Redesigning a minibinder against a nuclear transport factor 2 family protein

The target is a nuclear transport factor 2 family protein from Actinomycetes, and the sequence shown may be one domain of it. The site consists of helical segments and a short connecting loop.

Target sequence: MALVKITTSETAFPGHDPERIAAALGELTYSAEGFAGSTVAPELTWVLFEQLPETAFLKATGTSSKPHYYVEVTTLRGAMTEPSKLDLGARITHELMMIEGCAPTEENAQRIWVRFLEIADGDLVVGGQATSLATLRALVAGEDTTMDQKITDPATFATAFDHALNSGDHDRLQALYDPEATMRTSDGSVVEGHDLVGQELKNLIAVQARLENRTRHVFRRGDVALIIVDYTLRITTPDGQQVDSRGTATNVLKHTPEHGWRMIIANPQGIA

The binder has 69 residues and meets the site with two helices.

Starting sequence: SSEENAAMRELITRDLLRDFLRALRAWAERNGYTLESLPNSEDPEINRQFDASIRYYRRTLRNIARFYQ

Predicted starting complex, target first:
């Protein structure tokens, strides 16, 4: 759930489709909230254009020959961190310079201001109900649970896995594994079967793991698929510090008509 | 956690470079250049803006990547 309001001059965006601009800026925003790949988050990400006559958007020095952009990004408190705000701010700035077609210089970037606003839990009412970051995260996770009964395309598996893990719902996450799956753990050992794999998945949820997958390759042969996935994993240590890692996983999926595609061999360490 | 910070710096560098190159390409094309022809411009204003763009990219990367030192 995010609001992106762009206040600029009426001469901004000549020849550009507002739906495409809104989609691009919206996707940057809900991805920064950790909702990349969600089909719900785009519906909950509103982009507002306020394009003003030149006489209504002035600097203290008067009119300018170039458009200026005031972007307000409103999210629920806790959805973003200081580094994620800087990253999103830089990405919005690059996107607007790309759309305008100006050189990506500091002088041109200074015409784009990105402001972050946060809404505390209970300070936003949606559909007559108070909402919170936890409610939003559950709604995004519930989309994956209630709408995502089985995976029919192995190319979408890594994104579905992100959503299941990031939801904190152990049963949803474990449903993505074949009951006889094998998994290579962080110490290099291998665990097999429902109970031992289930315990490893509980451990990931317990450290508040957050995962971002990007599928590099999908190699399908019948009811078996090898997926090569680049990932970033963030965990929270017991002392509250966030620890980030990345890798390339080599995972094997197996398809059945009843359950769709599920993990049968999990190897997050790849060739290591 | 310096190994994990190095991994995050690499990811951020990749994403920021991609975004920067998209913006630089759009500007180059609007002015009749490609990314390949841009460094060989004889136009002093294009050269000034190209150099300023490189400085902006380096500053942006440094400001974000330092959170992962």

The site runs from target Glu82 to Ala109, with the loop at Gly101 to Thr105. All mutations are in the binder, and any residue numbered above 69 belongs to the target. Structures and binding outcomes alike are a model's in silico predictions, not measurements. Each step is made from, and compared with, the current lead, meaning the best design so far.

1. What happens on changing Arg14 to His, Arg30 to Ile, Ser53 to Leu and Tyr56 to Trp? Prediction: the variant is far less likely to bind, by the model. In the starting design, Arg30 hydrogen bonds to the backbone of target Glu100, Ser53 rests on Pro104, and Tyr56 lies across His94, Met97, Pro104, Thr105, Glu106 and Ala109. Arg14 has no regular partner. Isoleucine cannot make that side-chain hydrogen bond, and leucine may crowd Pro104. However, the model cannot place the variant reliably, and no single mutation can be blamed. The starting design is kept.

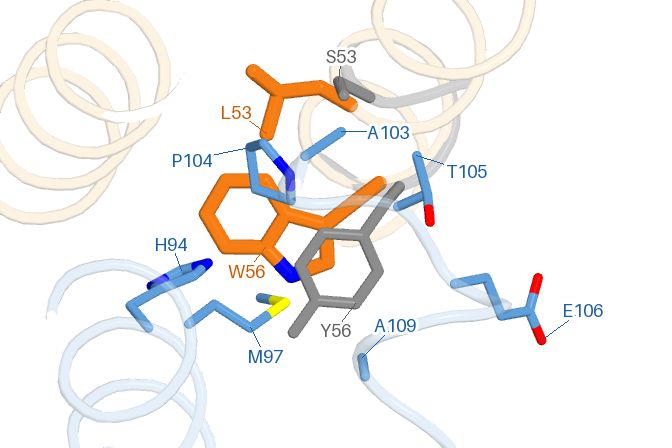
Tyr56 to Trp and Ser53 to Leu, overlaid on the earlier pose, with old side chains gray, new ones orange and target residues, including His94, Met97 and Pro104, blue. Only one of the repeated predictions is pictured each time, with dashes for its possible hydrogen bonds; only those that persist from model to model count as bonds in the text.

2. How does the design fare with Asp19 to Leu, Arg48 to Asn, Tyr56 to Leu and Arg59 to Tyr? Prediction: it underperforms in silico. Two salt bridges disappear, from Asp19 to target Arg91 and from Arg59 to target Glu106, along with a faint contact between Arg48 and Glu107. The smaller Leu56 no longer reaches His94, Met97 or Pro104, and the binder shifts. Lost charge pairing and thinner packing could both contribute. The lead is unchanged.

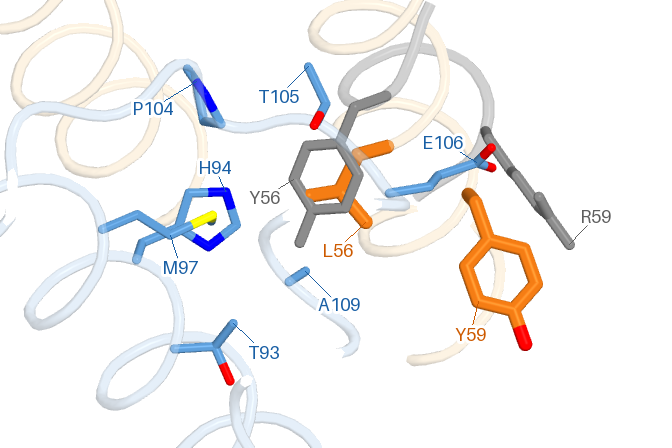
Tyr56 to Leu and Arg59 to Tyr, beside target His94, Met97, Pro104 and Glu106.

3. What follows from Asp15 to Asn with Tyr56 to Trp? Prediction: a large predicted gain, making this the current lead. Trp56 keeps all of the tyrosine's partners and adds target Thr93, suggesting that its larger ring system covers the patch more fully. Asn15 settles against Arg91, where the aspartate had no consistent contact, and binder Ile64 picks up Asp87. The credit cannot be divided between the two mutations. Trp56 was also present in step 1, so a losing combination can contain a residue that does well in other company.

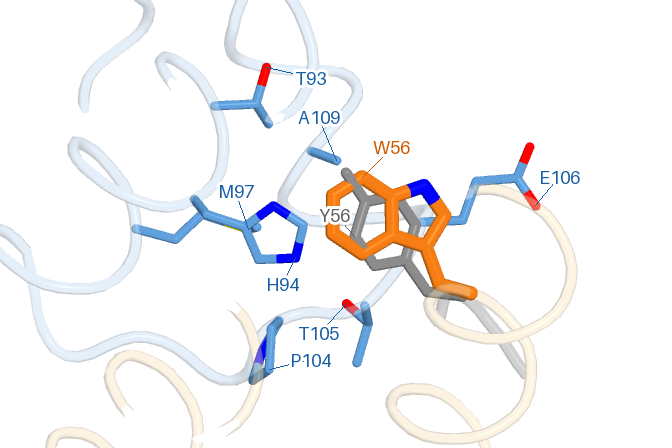
Tyr56 to Trp, among target Thr93, His94, Met97, Pro104 and Glu106.

4. What is the effect of Asp19 to Gln and Arg48 to Tyr? Prediction: modelled binding is much weaker, and both are dropped. Gln19 still touches target Arg91 and His94, but its neutral amide cannot form the aspartate's salt bridge. Tyr48 gives up only a glancing contact with Glu107. The missing charge at position 19 is therefore the likelier cause, although this pair does not isolate it.

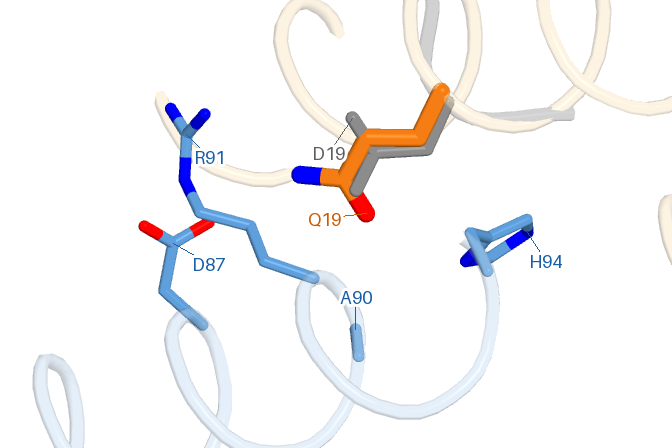
Asp19 to Gln near target Arg91 and His94, with the old binder overlaid on the new pose.

5. What about Leu16 to Phe, Asp19 to Lys, Trp27 to Phe and Trp56 to Tyr? Prediction: modelled binding is sharply reduced, so the lead stands. Lys19 puts a positive charge beside target Arg91, probably turning attraction into repulsion. Tyr56 hydrogen bonds to His94 but loses Thr93 and Met97. Phe27 keeps the tryptophan's loop contacts, and Phe16 sits more firmly on His94 than leucine does. Elsewhere, binder Asn15, Ala23 and Arg30 lose their respective links to Arg91, Met98 and Glu100.

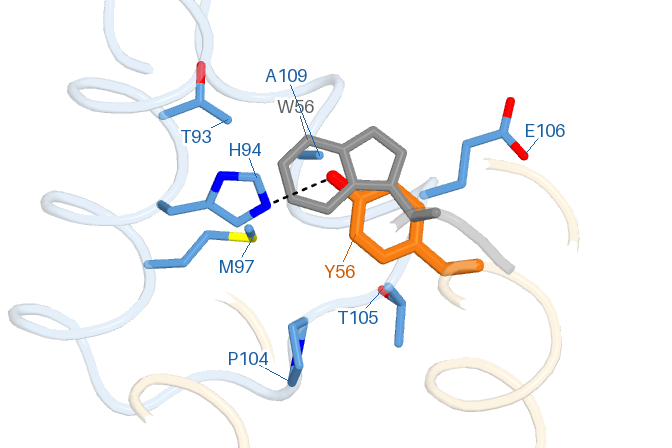
Trp56 to Tyr, with target Thr93, His94, Met97 and Pro104.

6. How do Arg18 to Trp and Tyr68 to Ile compare with the current lead? Prediction: modelled binding is essentially unchanged, and neither is adopted. Trp18 removes a positive charge near target Arg91 but only grazes that residue. Ile68 keeps Pro83 and adds Leu86, while binder Met8 and Ile12 also gain contacts around Pro83. Meanwhile, Trp56 loses Thr93, and Ile64 loses Leu86 and Asp87. The gains and losses may simply cancel.

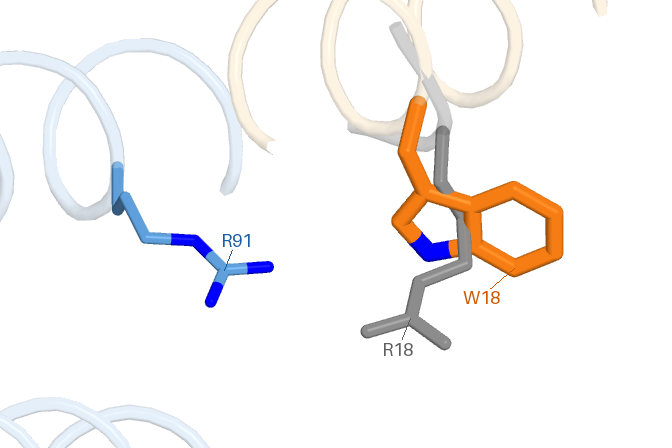
Arg18 to Trp, next to target Arg91.

7. What results from Ile12 to Met together with Phe20 to Gly? Prediction: a large predicted loss, leaving the lead in place. Met12 lies against target Leu86 and Asp87, whereas isoleucine only brushes Asp87. Binder Tyr57 gains His94, but Ile64 loses its contacts and position 20 no longer reaches Pro104. Glycine removes an aromatic ring and tends to destabilize helices, which may outweigh the added packing.

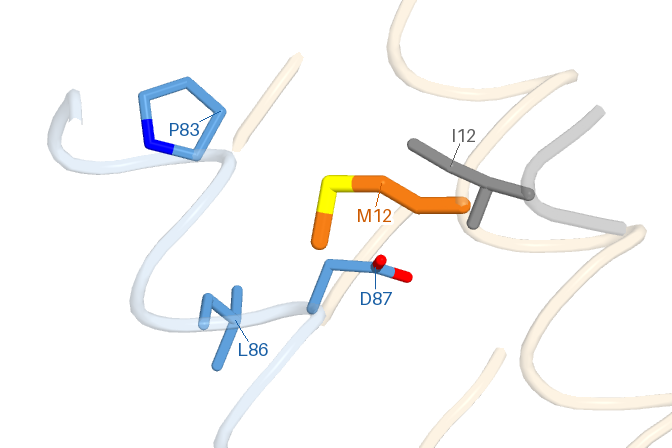
Ile12 to Met, near target Pro83, Leu86 and Asp87.

8. What does the model make of Phe20 to His and Arg30 to Asn? Prediction: the variant outperforms in silico and becomes the current lead. His20 preserves the ring contact with target Pro104 and also meets His94, forming a hydrogen bond to it. Position 30 trades a hydrogen bond to the Glu100 backbone for one to the Gly101 backbone, and Trp56 slips off Pro104. A ring that can both pack and hydrogen bond plausibly suits position 20, though Asn30 may contribute too.

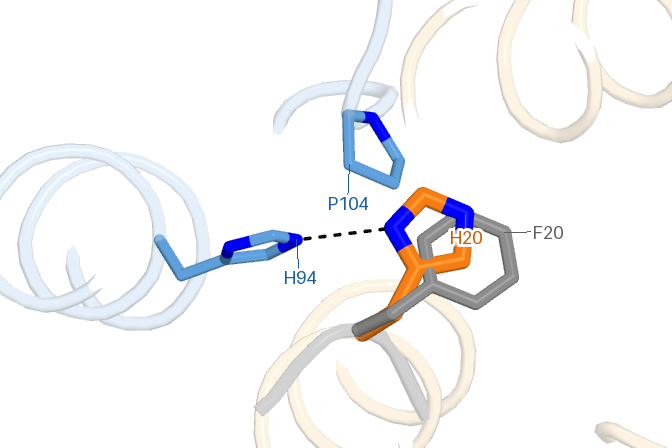
Phe20 to His beside target His94 and Pro104, with the old binder overlaid on the new pose.

9. How does the design respond to Arg14 to His and Asn15 to Glu? Prediction: it is less likely to bind, by the model, and is set aside. Position 14 makes no lasting contact either way. Glu15 turns a simple contact with target Arg91 into a salt bridge, but also comes close to the negative Asp87. That repulsion may offset the new pairing, so a charge has to be judged against all its neighbors.

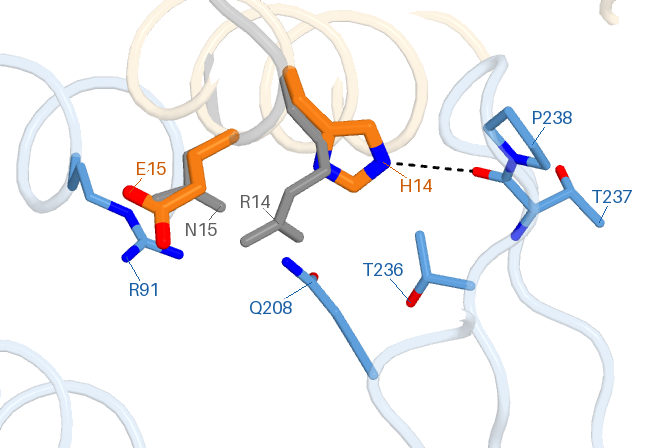
Arg14 to His and Asn15 to Glu, with target Arg91, Gln208 and Pro238 and the old binder overlaid on the new pose.

10. What comes of Leu11 to Glu, Asn30 to Lys, Asn40 to Thr and Ala65 to Leu? Prediction: modelled binding is improved, and all four are carried forward. Lys30 replaces the asparagine's hydrogen bond with one to the backbone of target Glu100 and lies along Gly101, much as the original arginine did. A long, positive side chain may suit the exposed carbonyls at the end of this target helix. The other three positions have no stable target contact before or after, and the binder shifts, so the contacts do not settle the cause.

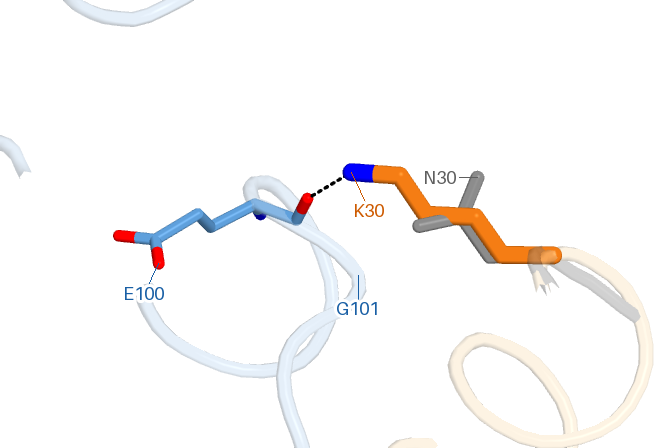
Asn30 to Lys at target Glu100 and Gly101, with the old binder overlaid on the new pose.

11. What is the outcome of Arg22 to Pro and Phe67 to Glu? Prediction: the variant underperforms heavily in silico and is discarded. Arg22 forms a salt bridge with target Glu95 and leans on Met98. Proline keeps only a trace of the latter contact and may distort the first helix. Glu67 loses the phenylalanine's contacts with Glu82, Pro83 and Leu86. The binder moves, exchanging several other contacts for polar links from Asn15 and Arg18 to Asp87, which apparently do not compensate.

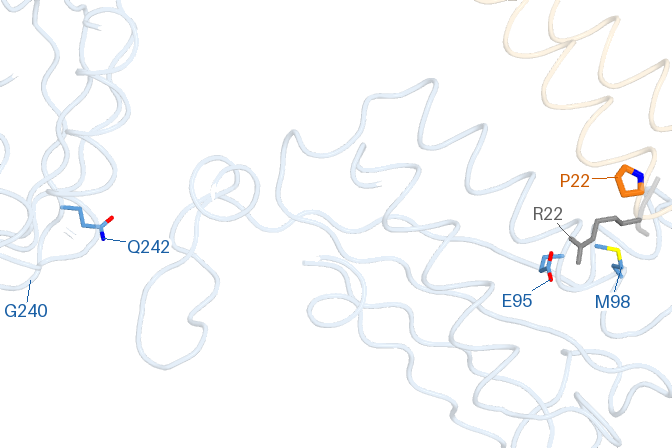
Arg22 to Pro, near target Glu95 and Met98.

12. What happens with Ile12 to Ala and Arg18 to His? Prediction: computed binding is much weaker, and the lead is retained. Ala12 skims target Asp87 just as isoleucine does, while His18 eases a like-charge encounter with Arg91 and hardly touches it. Ile64 loses Asp87, and Trp56 regains Pro104. These small contact changes do not explain so large a loss.

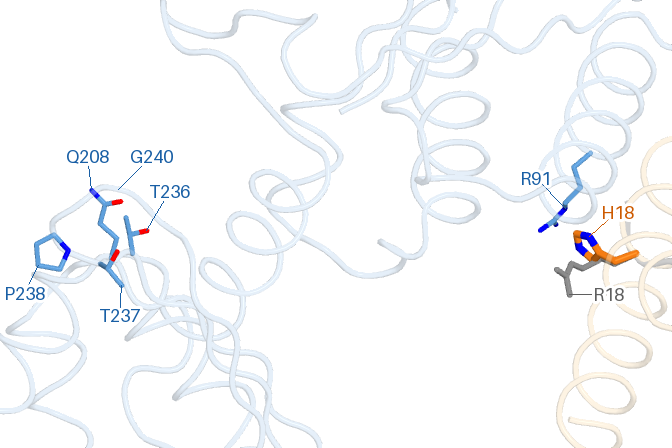
Arg18 to His, with target Arg91, Gln208 and Pro238.

13. How do Leu17 to Ile, Asp19 to Asn, Ala26 to Met and Ser53 to Leu fare? Prediction: by the model, binding becomes far less likely, and none is kept. In the lead, Asp19 pairs with target Arg91, Ala26 sits on Met98, Ser53 sits on Pro104, and Leu17 has no regular target partner. The variant has no dependable modelled placement, so its contacts are unknown. Lost charge and crowding at the two small residues are both plausible causes.

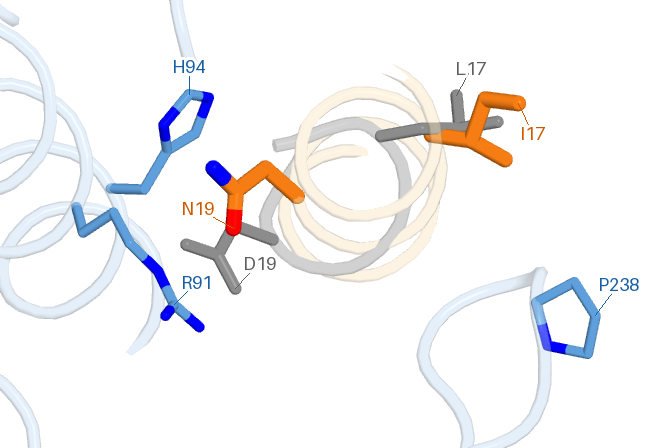
Asp19 to Asn and Leu17 to Ile, overlaid on the earlier pose, with target Arg91, His94 and Pro238.

14. What is the effect of Leu21 to Thr and Ala23 to Tyr? Prediction: the predicted loss is large, and the lead stays. Position 21 has no consistent target contact in either form. Ala23 fits against target Met98 and Pro104, whereas Tyr23 meets His94, Glu95 and Met98 and hydrogen bonds to Glu95. Binder Arg22 loses its salt bridge to that glutamate, Asp19 loses His94, and Asn15 loses Arg91. The bulky ring seems to gain contacts at its neighbors' expense.

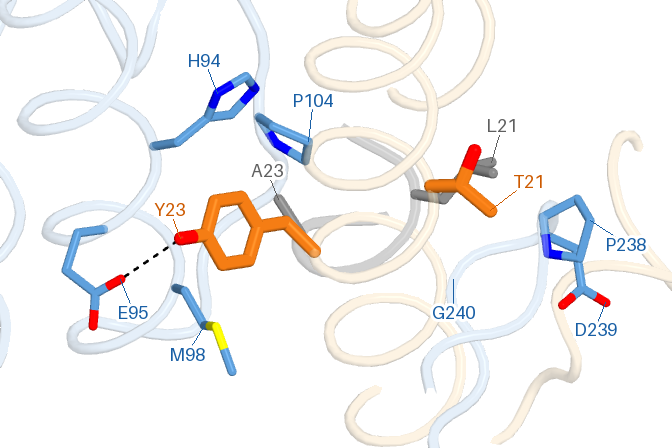
Ala23 to Tyr and Leu21 to Thr, with target His94, Glu95, Met98 and Pro104.

The best design overall comes from step 10. Its predicted binding is far stronger than the starting design's, and its interface is confidently modelled. It carries Leu11 to Glu, Asp15 to Asn, Phe20 to His, Arg30 to Lys, Asn40 to Thr, Tyr56 to Trp and Ala65 to Leu.

Final sequence: SSEENAAMREEITRNLLRDHLRALRAWAEKNGYTLESLPTSEDPEINRQFDASIRWYRRTLRNILRFYQ

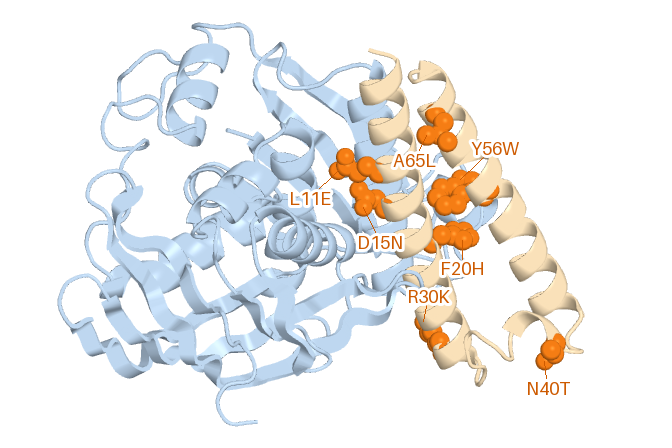
The final complex, with the target pale blue, the binder pale orange and side chains that differ from the start as orange spheres.

What does this target want from a binder? Every step combines mutations, so individual preferences are inferences. The predictions favor a broad aromatic at binder position 56, with tryptophan spanning target Thr93, His94, Met97 and Glu106. They also favor histidine at 20 against His94 and Pro104, a hydrophobic ring at 67 over Pro83 and Leu86, and a hydrogen bond donor such as lysine at 30 for the backbone near Glu100. Every lead pairs binder Asp19 with Arg91, Arg22 with Glu95 and Arg59 with Glu106, and keeps small residues at 23, 26 and 53 against Met98 and Pro104.

The predictions disfavor every tested combination that replaces Asp19. They also argue against bulk at 23 or 53, glutamate at 15 near target Asp87, and glycine or proline at contact positions in the first helix.